The target is a cupin domain-containing protein from Paracoccaceae, or possibly one domain of it. The site lies mostly on its β-strands, where aromatic and aliphatic side chains are bordered by polar groups and loops.

Target sequence: MDKPADAAPGASDPVTPGSGIVSRPAPERVVEGDPVFTTWEISEIPAATGFWSGTPGAHRMARDRRTWEQFLLLEGEIELTPEGGATVRHGAGAAVTIPAGFTGIWRTLSPVRKYDVTLAL

The starting binder is a helical minibinder of 93 residues: SELEKELEKVESKEDLKKYAKVLEKKVKELEKKAKEKEKKGMKKKEADKILYNSPPYVAYKFLTQLIKDELSLFSDEQIKQLKEALAHTFKAF

Co-folded model of the target and the binder:
Amino acid sequence: MDKPADAAPGASDPVTPGSGIVSRPAPERVVEGDPVFTTWEISEIPAATGFWSGTPGAHRMARDRRTWEQFLLLEGEIELTPEGGATVRHGAGAAVTIPAGFTGIWRTLSPVRKYDVTLAL
Amino acid sequence: SELEKELEKVESKEDLKKYAKVLEKKVKELEKKAKEKEKKGMKKKEADKILYNSPPYVAYKFLTQLIKDELSLFSDEQIKQLKEALAHTFKAF
């Protein structure tokens, strides 16, 4: 079923349960701005899936050595800068892997929404 | 759906590669439909949004990226986890 009474024709959004859980990176991890995250968890173990959104800003990531994620950018643009590596820009339509143990900087350049799958390796 | 029934048959890394080809066929159909919508006047950004939110497209993008970069990291037991994640894609969208 298409979205009710929106001004724009045609497009369907995915089902997003509830209002989501709002969070922010720990203050010491903030690199730029005041990024605000919203997480919708759809399933859990053995594979966590869900939606996530983020507002513009940048923060440091330090993923657990067993936490692996793939996501599809549904809207927006980001940059990922692995520690010691080059910055890579991704836009809507991109499928991106965050390898287990990733350390680096996530930068949200415009409001982002993604669908993600997270596994413990 | 027929794609979900085919997914239930996946048990190995090789089955995942075969399933990616099943998804590719459906994705090509969806991409064609998106282009037809653009020809009929839909803005490209709007047509892309519909495509990106289609379950076969999402599943295909995840699976092909997984095969390209990360499949060697997973044991056969973890294939069951990936199968479930792909199945959830069909329910999330």

The binder meets the site with helices 3, 4 and 5 and two loop phenylalanines, while its Phe62 rests among target Gln70, Phe71, Leu72, Tyr115 and Val117. All structures and binding effects here come from evaluating computer models, and none is measured. Each step makes substitutions in the parent sequence, the best binder so far.

## Step 1: N53D, F62Y, E70D

After N53D, F62Y and E70D, the binder is predicted to hold the target more loosely than the parent sequence does. No reliable pose emerges, and the variant is dropped. Tyrosine may push a hydroxyl into the largely nonpolar surroundings of binder Phe62, but the three effects cannot be separated.

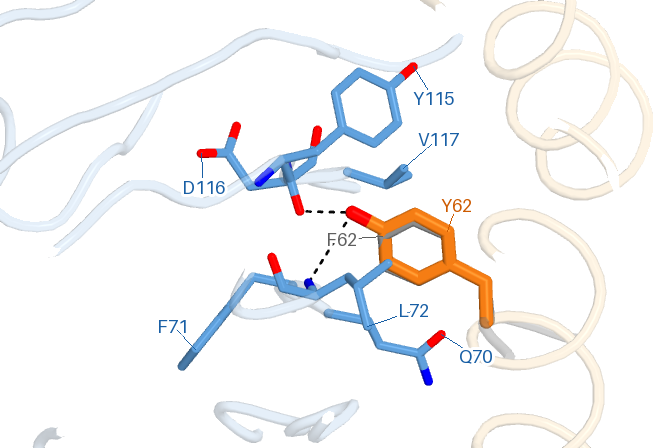
F62Y near target Gln70, Phe71, Leu72, Tyr115 and Val117, with the old side chain gray, the new one orange and target residues blue. The close-ups each come from a single predicted structure, whose polar contacts are dashed; the description keeps to bonds found in a majority of the models.

## Step 2: Y52L, V58I, F74I, A92E

With Y52L, V58I, F74I and A92E applied, predicted binding is greatly reduced. The model cannot place this binder with confidence. Plausible costs include removing the binder's Phe74 ring from target Trp68, Leu119 and Leu121, and putting a charge near target Phe51. The parent sequence stays.

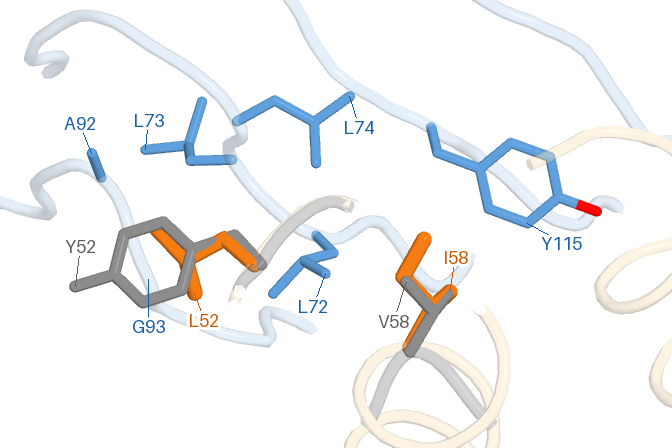
Y52L and V58I, laid onto the parent's pose, near target Leu72, Ala92, Gly93 and Tyr115.

## Step 3: Q65N

The Q65N variant shows a gain in predicted affinity. In binder helix 4, glutamine simply rests against target Gln70 and Ala95. Asparagine keeps both contacts and adds hydrogen bonds to target Gln70 and Thr97, so being one carbon shorter appears to position its amide better. This becomes the parent sequence.

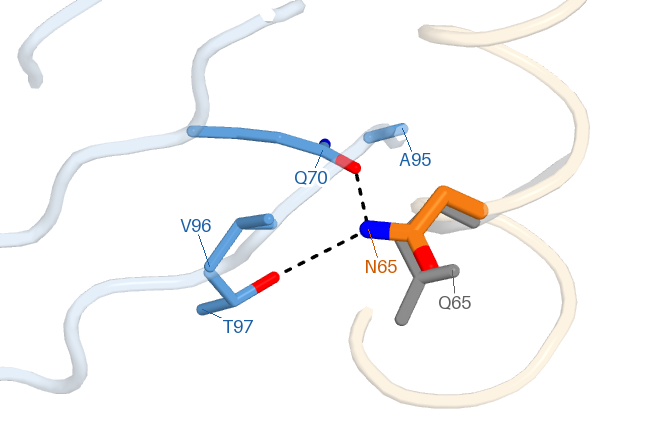
Q65N with target Gln70, Ala95, Val96 and Thr97.

## Step 4: Y52R, Q78K, H88V

The computed consequence of Y52R, Q78K and H88V for complex formation is a gain. Binder Arg52 keeps tyrosine's contacts and adds a hydrogen bond to the backbone of target Leu74. Binder Lys78 bonds to the backbone of target Ala120, despite the like charge of target Arg66 nearby. Binder Val88 trades a hydrogen bond with target Ser43 for packing against target Ile42. All three carry forward and share the credit.

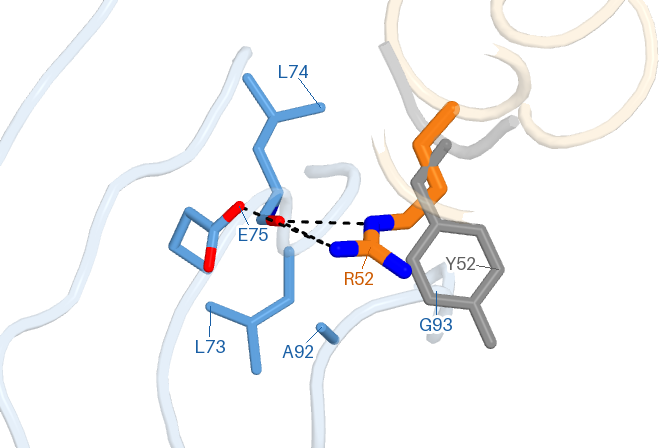
Y52R with target Leu74, Glu75, Ala92 and Gly93.

## Step 5: N53R, L73K, A85S, A87K

After N53R, L73K, A85S and A87K, the binder is expected to grip more tightly than the parent sequence. Where asparagine hardly reached the target, binder Arg53 forms salt bridges with target Asp13 and Glu75. Binder Ser85 still touches target Val117 and adds a hydrogen bond to target Thr49. The new lysines make little or no contact, so the other two changes are the likelier contributors. All four are kept.

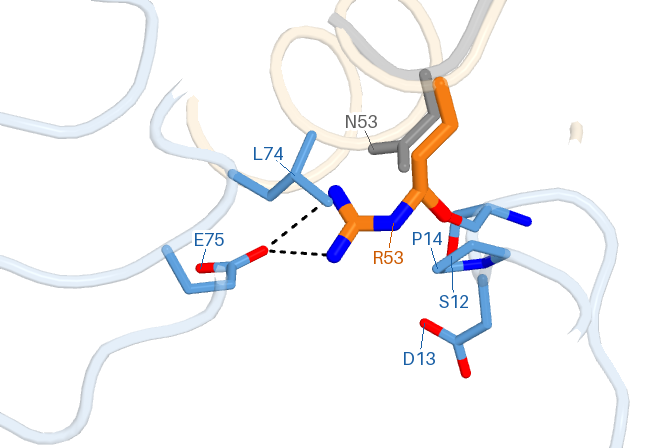
N53R with target Ser12, Asp13, Pro14 and Glu75.

## Step 6: N65Q, S85A, V88E

With N65Q, S85A and V88E applied, modelled binding is much weaker. The two reversions remove hydrogen bonds to target Thr97 and Thr49, while glutamate at binder position 88 gives up valine's packing with target Ile42 and Thr49. Each loss could contribute, and the variant is discarded.

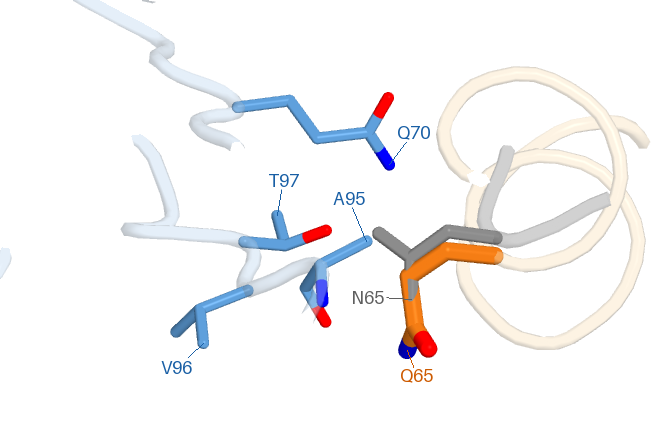
N65Q with target Gln70, Ala95 and Thr97.

## Step 7: V58A, F93W

The variant with V58A and F93W loses predicted affinity. Alanine in binder helix 4 only grazes target Leu72, whereas valine packs against both it and target Tyr115. Tryptophan at the binder's C-terminus keeps target Phe51 and Tyr115 but exchanges Pro14 and Leu74 for Val15. One side chain may be too small and the other too large; neither is kept.

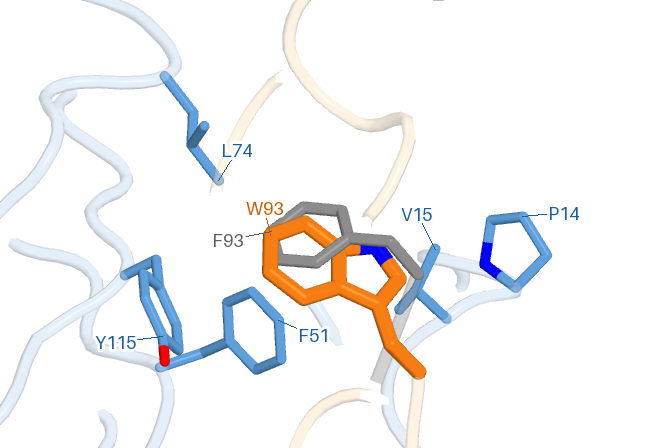
F93W with target Pro14, Val15, Phe51, Leu74 and Tyr115.

## Step 8: S85V

For S85V, the computed effect on complex formation is a large loss. Valine in binder helix 5 touches target Thr49 and Val117 but cannot form serine's hydrogen bond. Binder Phe62 also loses target Phe71, Leu72 and Tyr115, suggesting that the added bulk shifts the binder. Serine stays.

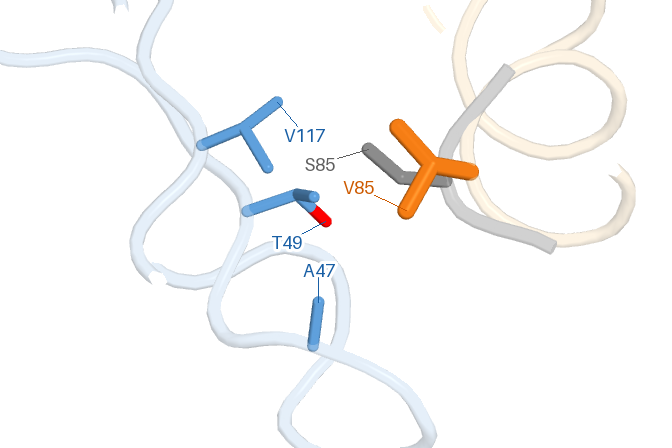
S85V with target Ala47, Thr49 and Val117.

## Step 9: K49R, N65H, L66H, E70K

After K49R, N65H, L66H and E70K, the binder is predicted to hold on far more loosely than the parent sequence. No dependable pose is found. Three of the substitutions alter the face of helix 4 that meets target Trp68 and Thr97, which may disrupt both packing and hydrogen bonds. The set is rejected.

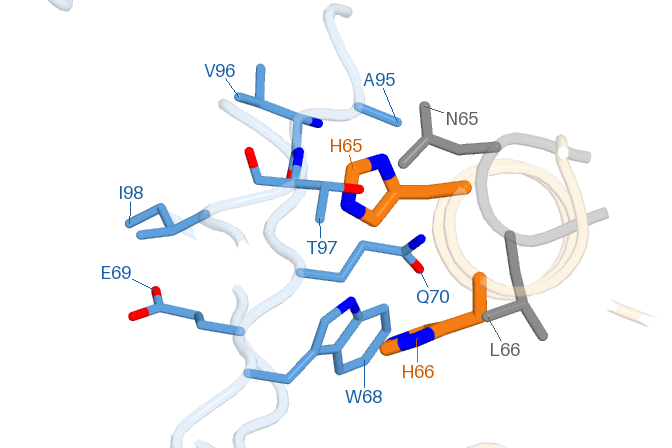
N65H and L66H, laid onto the parent's pose, near target Trp68, Gln70 and Thr97.

## Step 10: R52K, S85D

With R52K and S85D applied, expected binding drops sharply. The pose is uncertain, so only the old contacts offer clues. Lysine may not reproduce arginine's bond to the backbone of target Leu74, and aspartate would put a charge against nonpolar target Val117. The parent sequence is unchanged.

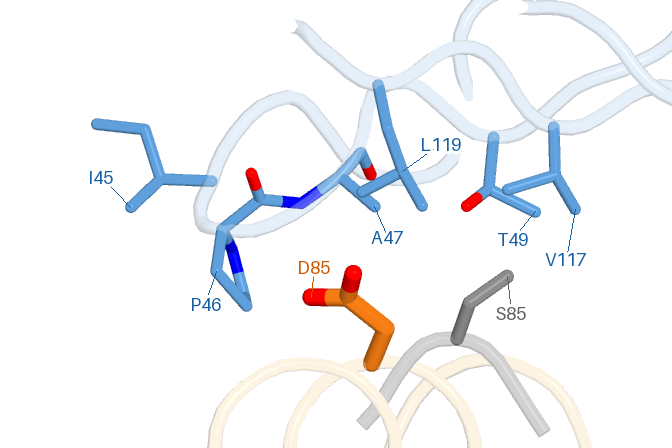
S85D, laid onto the parent's pose, near target Thr49, Val117 and Leu119.

## Step 11: K26E, S54Q

The variant with K26E and S54Q gains predicted affinity. Neither position, one in binder helix 2 and one in a loop, touches the target consistently before or after. Binder Ala92 regains target Tyr115 while binder Arg52 and Arg53 shed some packing, so the contacts do not explain the result. Both substitutions carry forward.

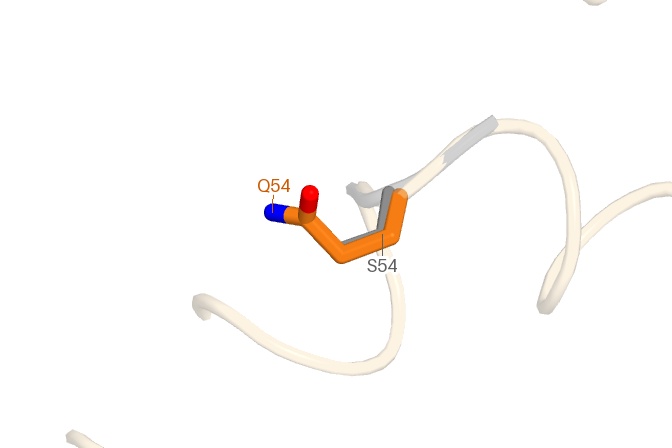
S54Q, with no target residue close enough to be drawn.

## Step 12: F62V, E70K, E84N, F93D

Together, F62V, E70K, E84N and F93D bring a large computed loss in complex formation. The model gives no trustworthy pose. Two binder rings that contact target Tyr115 are removed, one for a smaller side chain and one for a charge, which probably undermines the hydrophobic center. None of the four is retained.

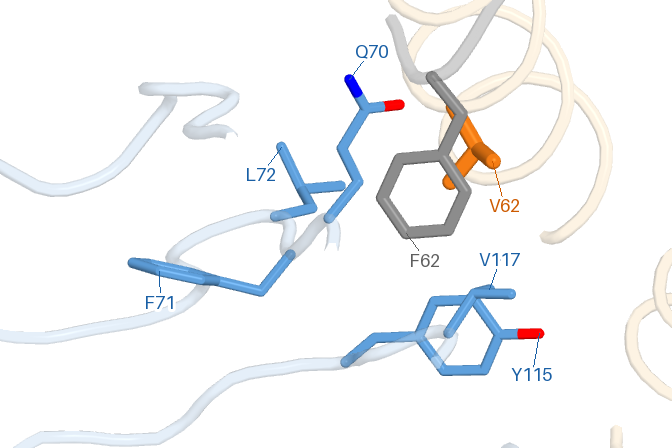
F62V with target Gln70, Phe71, Leu72, Tyr115 and Val117.

## Step 13: R53H, K61L, K78R

After R53H, K61L and K78R, the modelled hold on the target is far looser than that of the parent sequence. Binder His53, shorter and mostly neutral, loses the salt bridges to target Asp13 and Glu75. Binder Leu61 loses lysine's bond to the backbone of target Gly93 and its close packing with target Leu72 and Ala95. Binder Arg78 keeps the bond to target Ala120, making it the least likely cause. The variant is dropped.

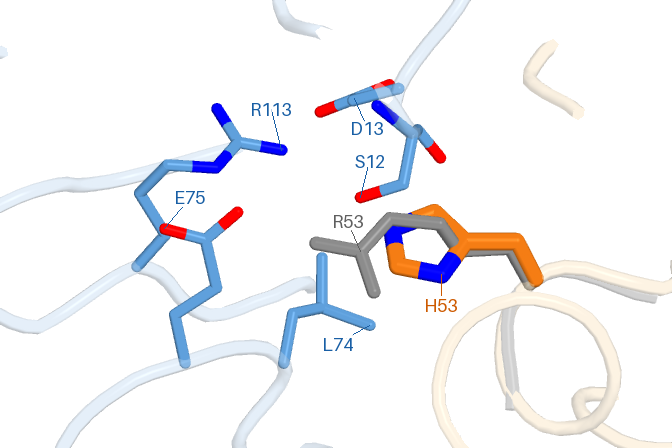
R53H with target Asp13, Leu74, Glu75 and Arg113.

## Step 14: L63A, I67E, D69N, E70D

With L63A, I67E, D69N and E70D applied, predicted binding is enhanced. In binder helix 4, Asp70 hydrogen-bonds to both target Trp68 and Thr97, where the longer glutamate bonded only to Trp68. The other three positions make little or no contact, though they may act indirectly. All four join the parent sequence. E70D also appeared in step 1, so a losing set need not rule out each of its members.

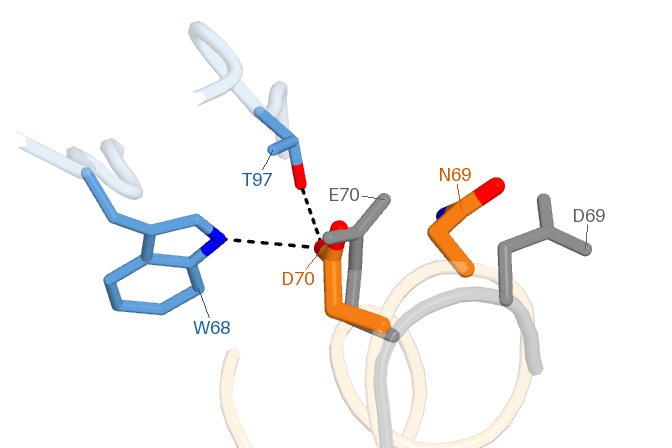
E70D and D69N with target Trp68 and Thr97.

## Step 15: V58M, F74M, K78R, A92N

The variant with V58M, F74M, K78R and A92N loses much predicted affinity. Binder Met58 keeps valine's contacts, but flexible Met74 holds none of phenylalanine's with target Trp68, Leu119 and Leu121. Binder Arg78 loses the bond to target Ala120, and binder Asn92 leaves target Phe51 and Tyr115 for Ile42. Lost packing is a likely cause, and the set is discarded.

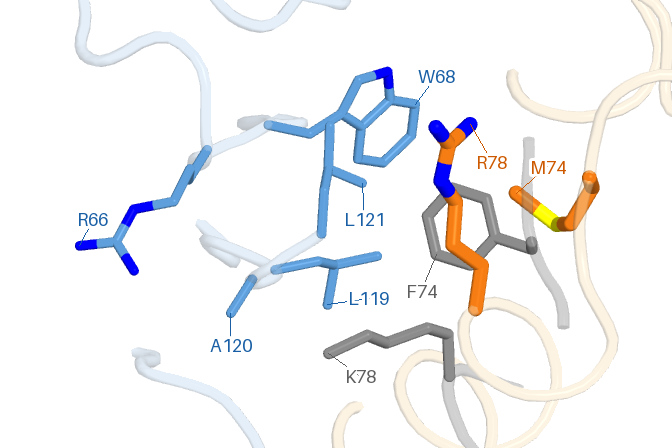
K78R and F74M with target Arg66, Trp68, Leu119, Ala120 and Leu121.

## Step 16: R53K, D70T, F74L, T89Y

The computed result of R53K, D70T, F74L and T89Y is a large loss in complex formation. Binder Lys53 pairs with target Glu75 but not Asp13, and binder Thr70 loses both of aspartate's hydrogen bonds. Binder Leu74 only brushes target Leu119 and Leu121. Binder Tyr89 gains packing with target Phe51 but forfeits threonine's bonds to target Tyr115. The parent sequence stands.

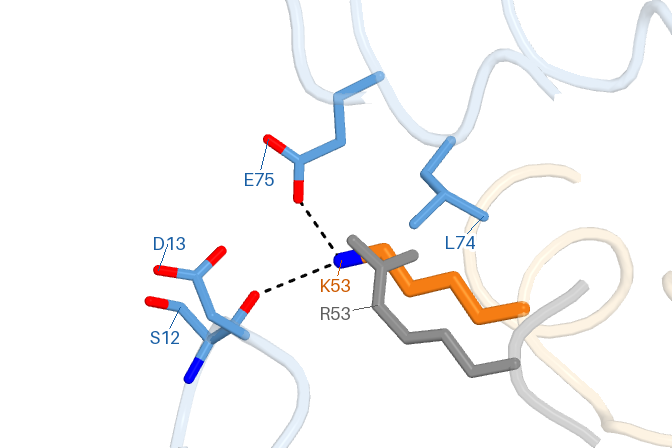
R53K with target Ser12, Asp13, Leu74 and Glu75.

## Step 17: F93Y

After F93Y, the binder is expected to hold on far more loosely than the parent sequence. Phenylalanine sits against target Phe51, Leu74 and Tyr115, whereas tyrosine packs only against target Pro14. As with tryptophan in step 7, this nonpolar spot seems to suit a larger, more polar ring poorly. Phenylalanine remains.

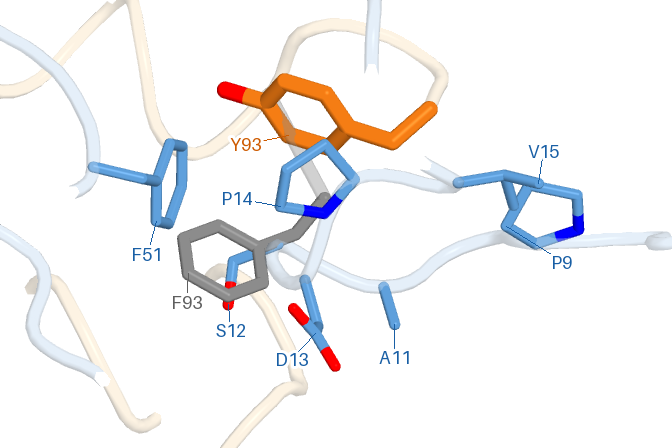
F93Y, with the old binder laid onto the new pose, near target Asp13, Pro14, Val15 and Phe51.

## Step 18: R52K, K73S, Q81E

With R52K, K73S and Q81E applied, modelled binding is reduced. Binder Lys52 bonds to the backbone of target Ala92 instead of Leu74 and loses arginine's salt bridge with target Glu75. Binder Glu81 still touches target Pro46, and binder position 73 had little contact to lose. R52K is thus the likeliest cause, and the variant is set aside.

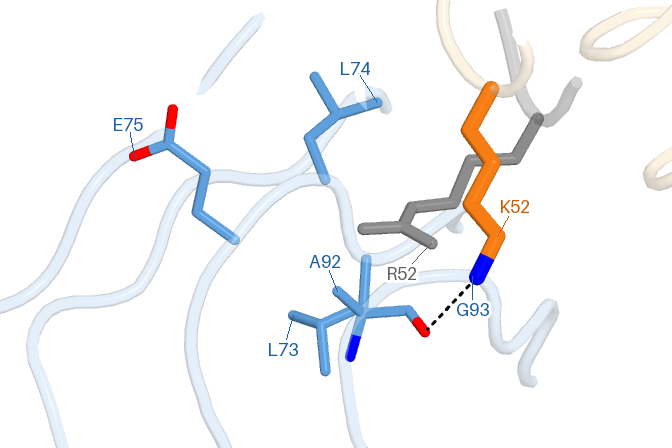
R52K with target Leu74, Glu75, Ala92 and Gly93.

## Step 19: K78L, S85D

The variant with K78L and S85D shows a large loss of predicted affinity. As in step 10, which shares S85D, no reliable pose results. Leucine's side chain cannot bond to the backbone of target Ala120, and aspartate may again be poorly tolerated beside target Val117. Neither is kept.

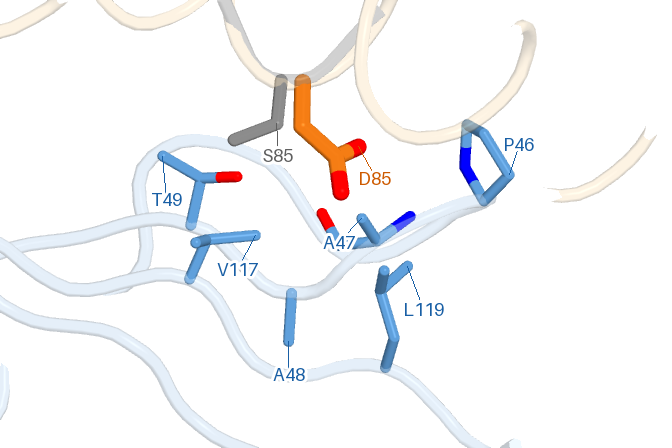
S85D, laid onto the parent's pose, near target Pro46, Thr49, Val117 and Leu119.

## The resulting binder

The best design is the one from step 14, which also carries the substitutions of steps 3, 4, 5 and 11. Its predicted binding is far better than the starting binder's, and its interface is modelled with confidence.

Final sequence: SELEKELEKVESKEDLKKYAKVLEKEVKELEKKAKEKEKKGMKKKEADKILRRQPPYVAYKFATNLEKNDLSKFSDEKIKQLKESLKVTFKAF

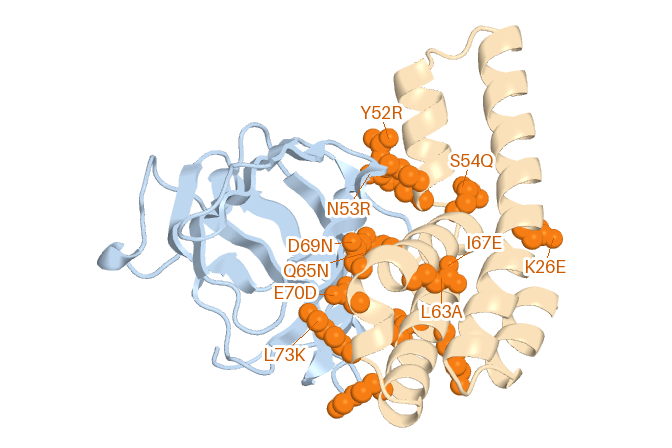
The final complex, with the target pale blue, the binder pale orange and side chains that differ from the start as orange spheres.

## What this target wants

The predictions favor phenylalanine at three binder positions: 62 over target Phe71, Leu72, Tyr115 and Val117; 74 against target Trp68, Leu119 and Leu121; and 93 against target Phe51, Leu74 and Tyr115. Binder Val58, Val88 and Ala92 add compact nonpolar packing.

Around these, the models prefer short polar side chains, with binder Asn65 bonding to target Gln70 and Thr97, Asp70 to target Trp68 and Thr97, Ser85 to target Thr49, and Thr89 to target Tyr115. Longer basic residues suit the edges, where binder Arg52 and Arg53 reach target Glu75, Arg53 also reaches target Asp13, and binder Lys61 and Lys78 bond to the target backbone.

The predictions argue against replacing the phenylalanines, adding bulk or negative charge at binder position 85, and exchanging either arginine for lysine. Only Q65N, S85V and F93Y are tested alone, so the other preferences are inferred from combined substitutions.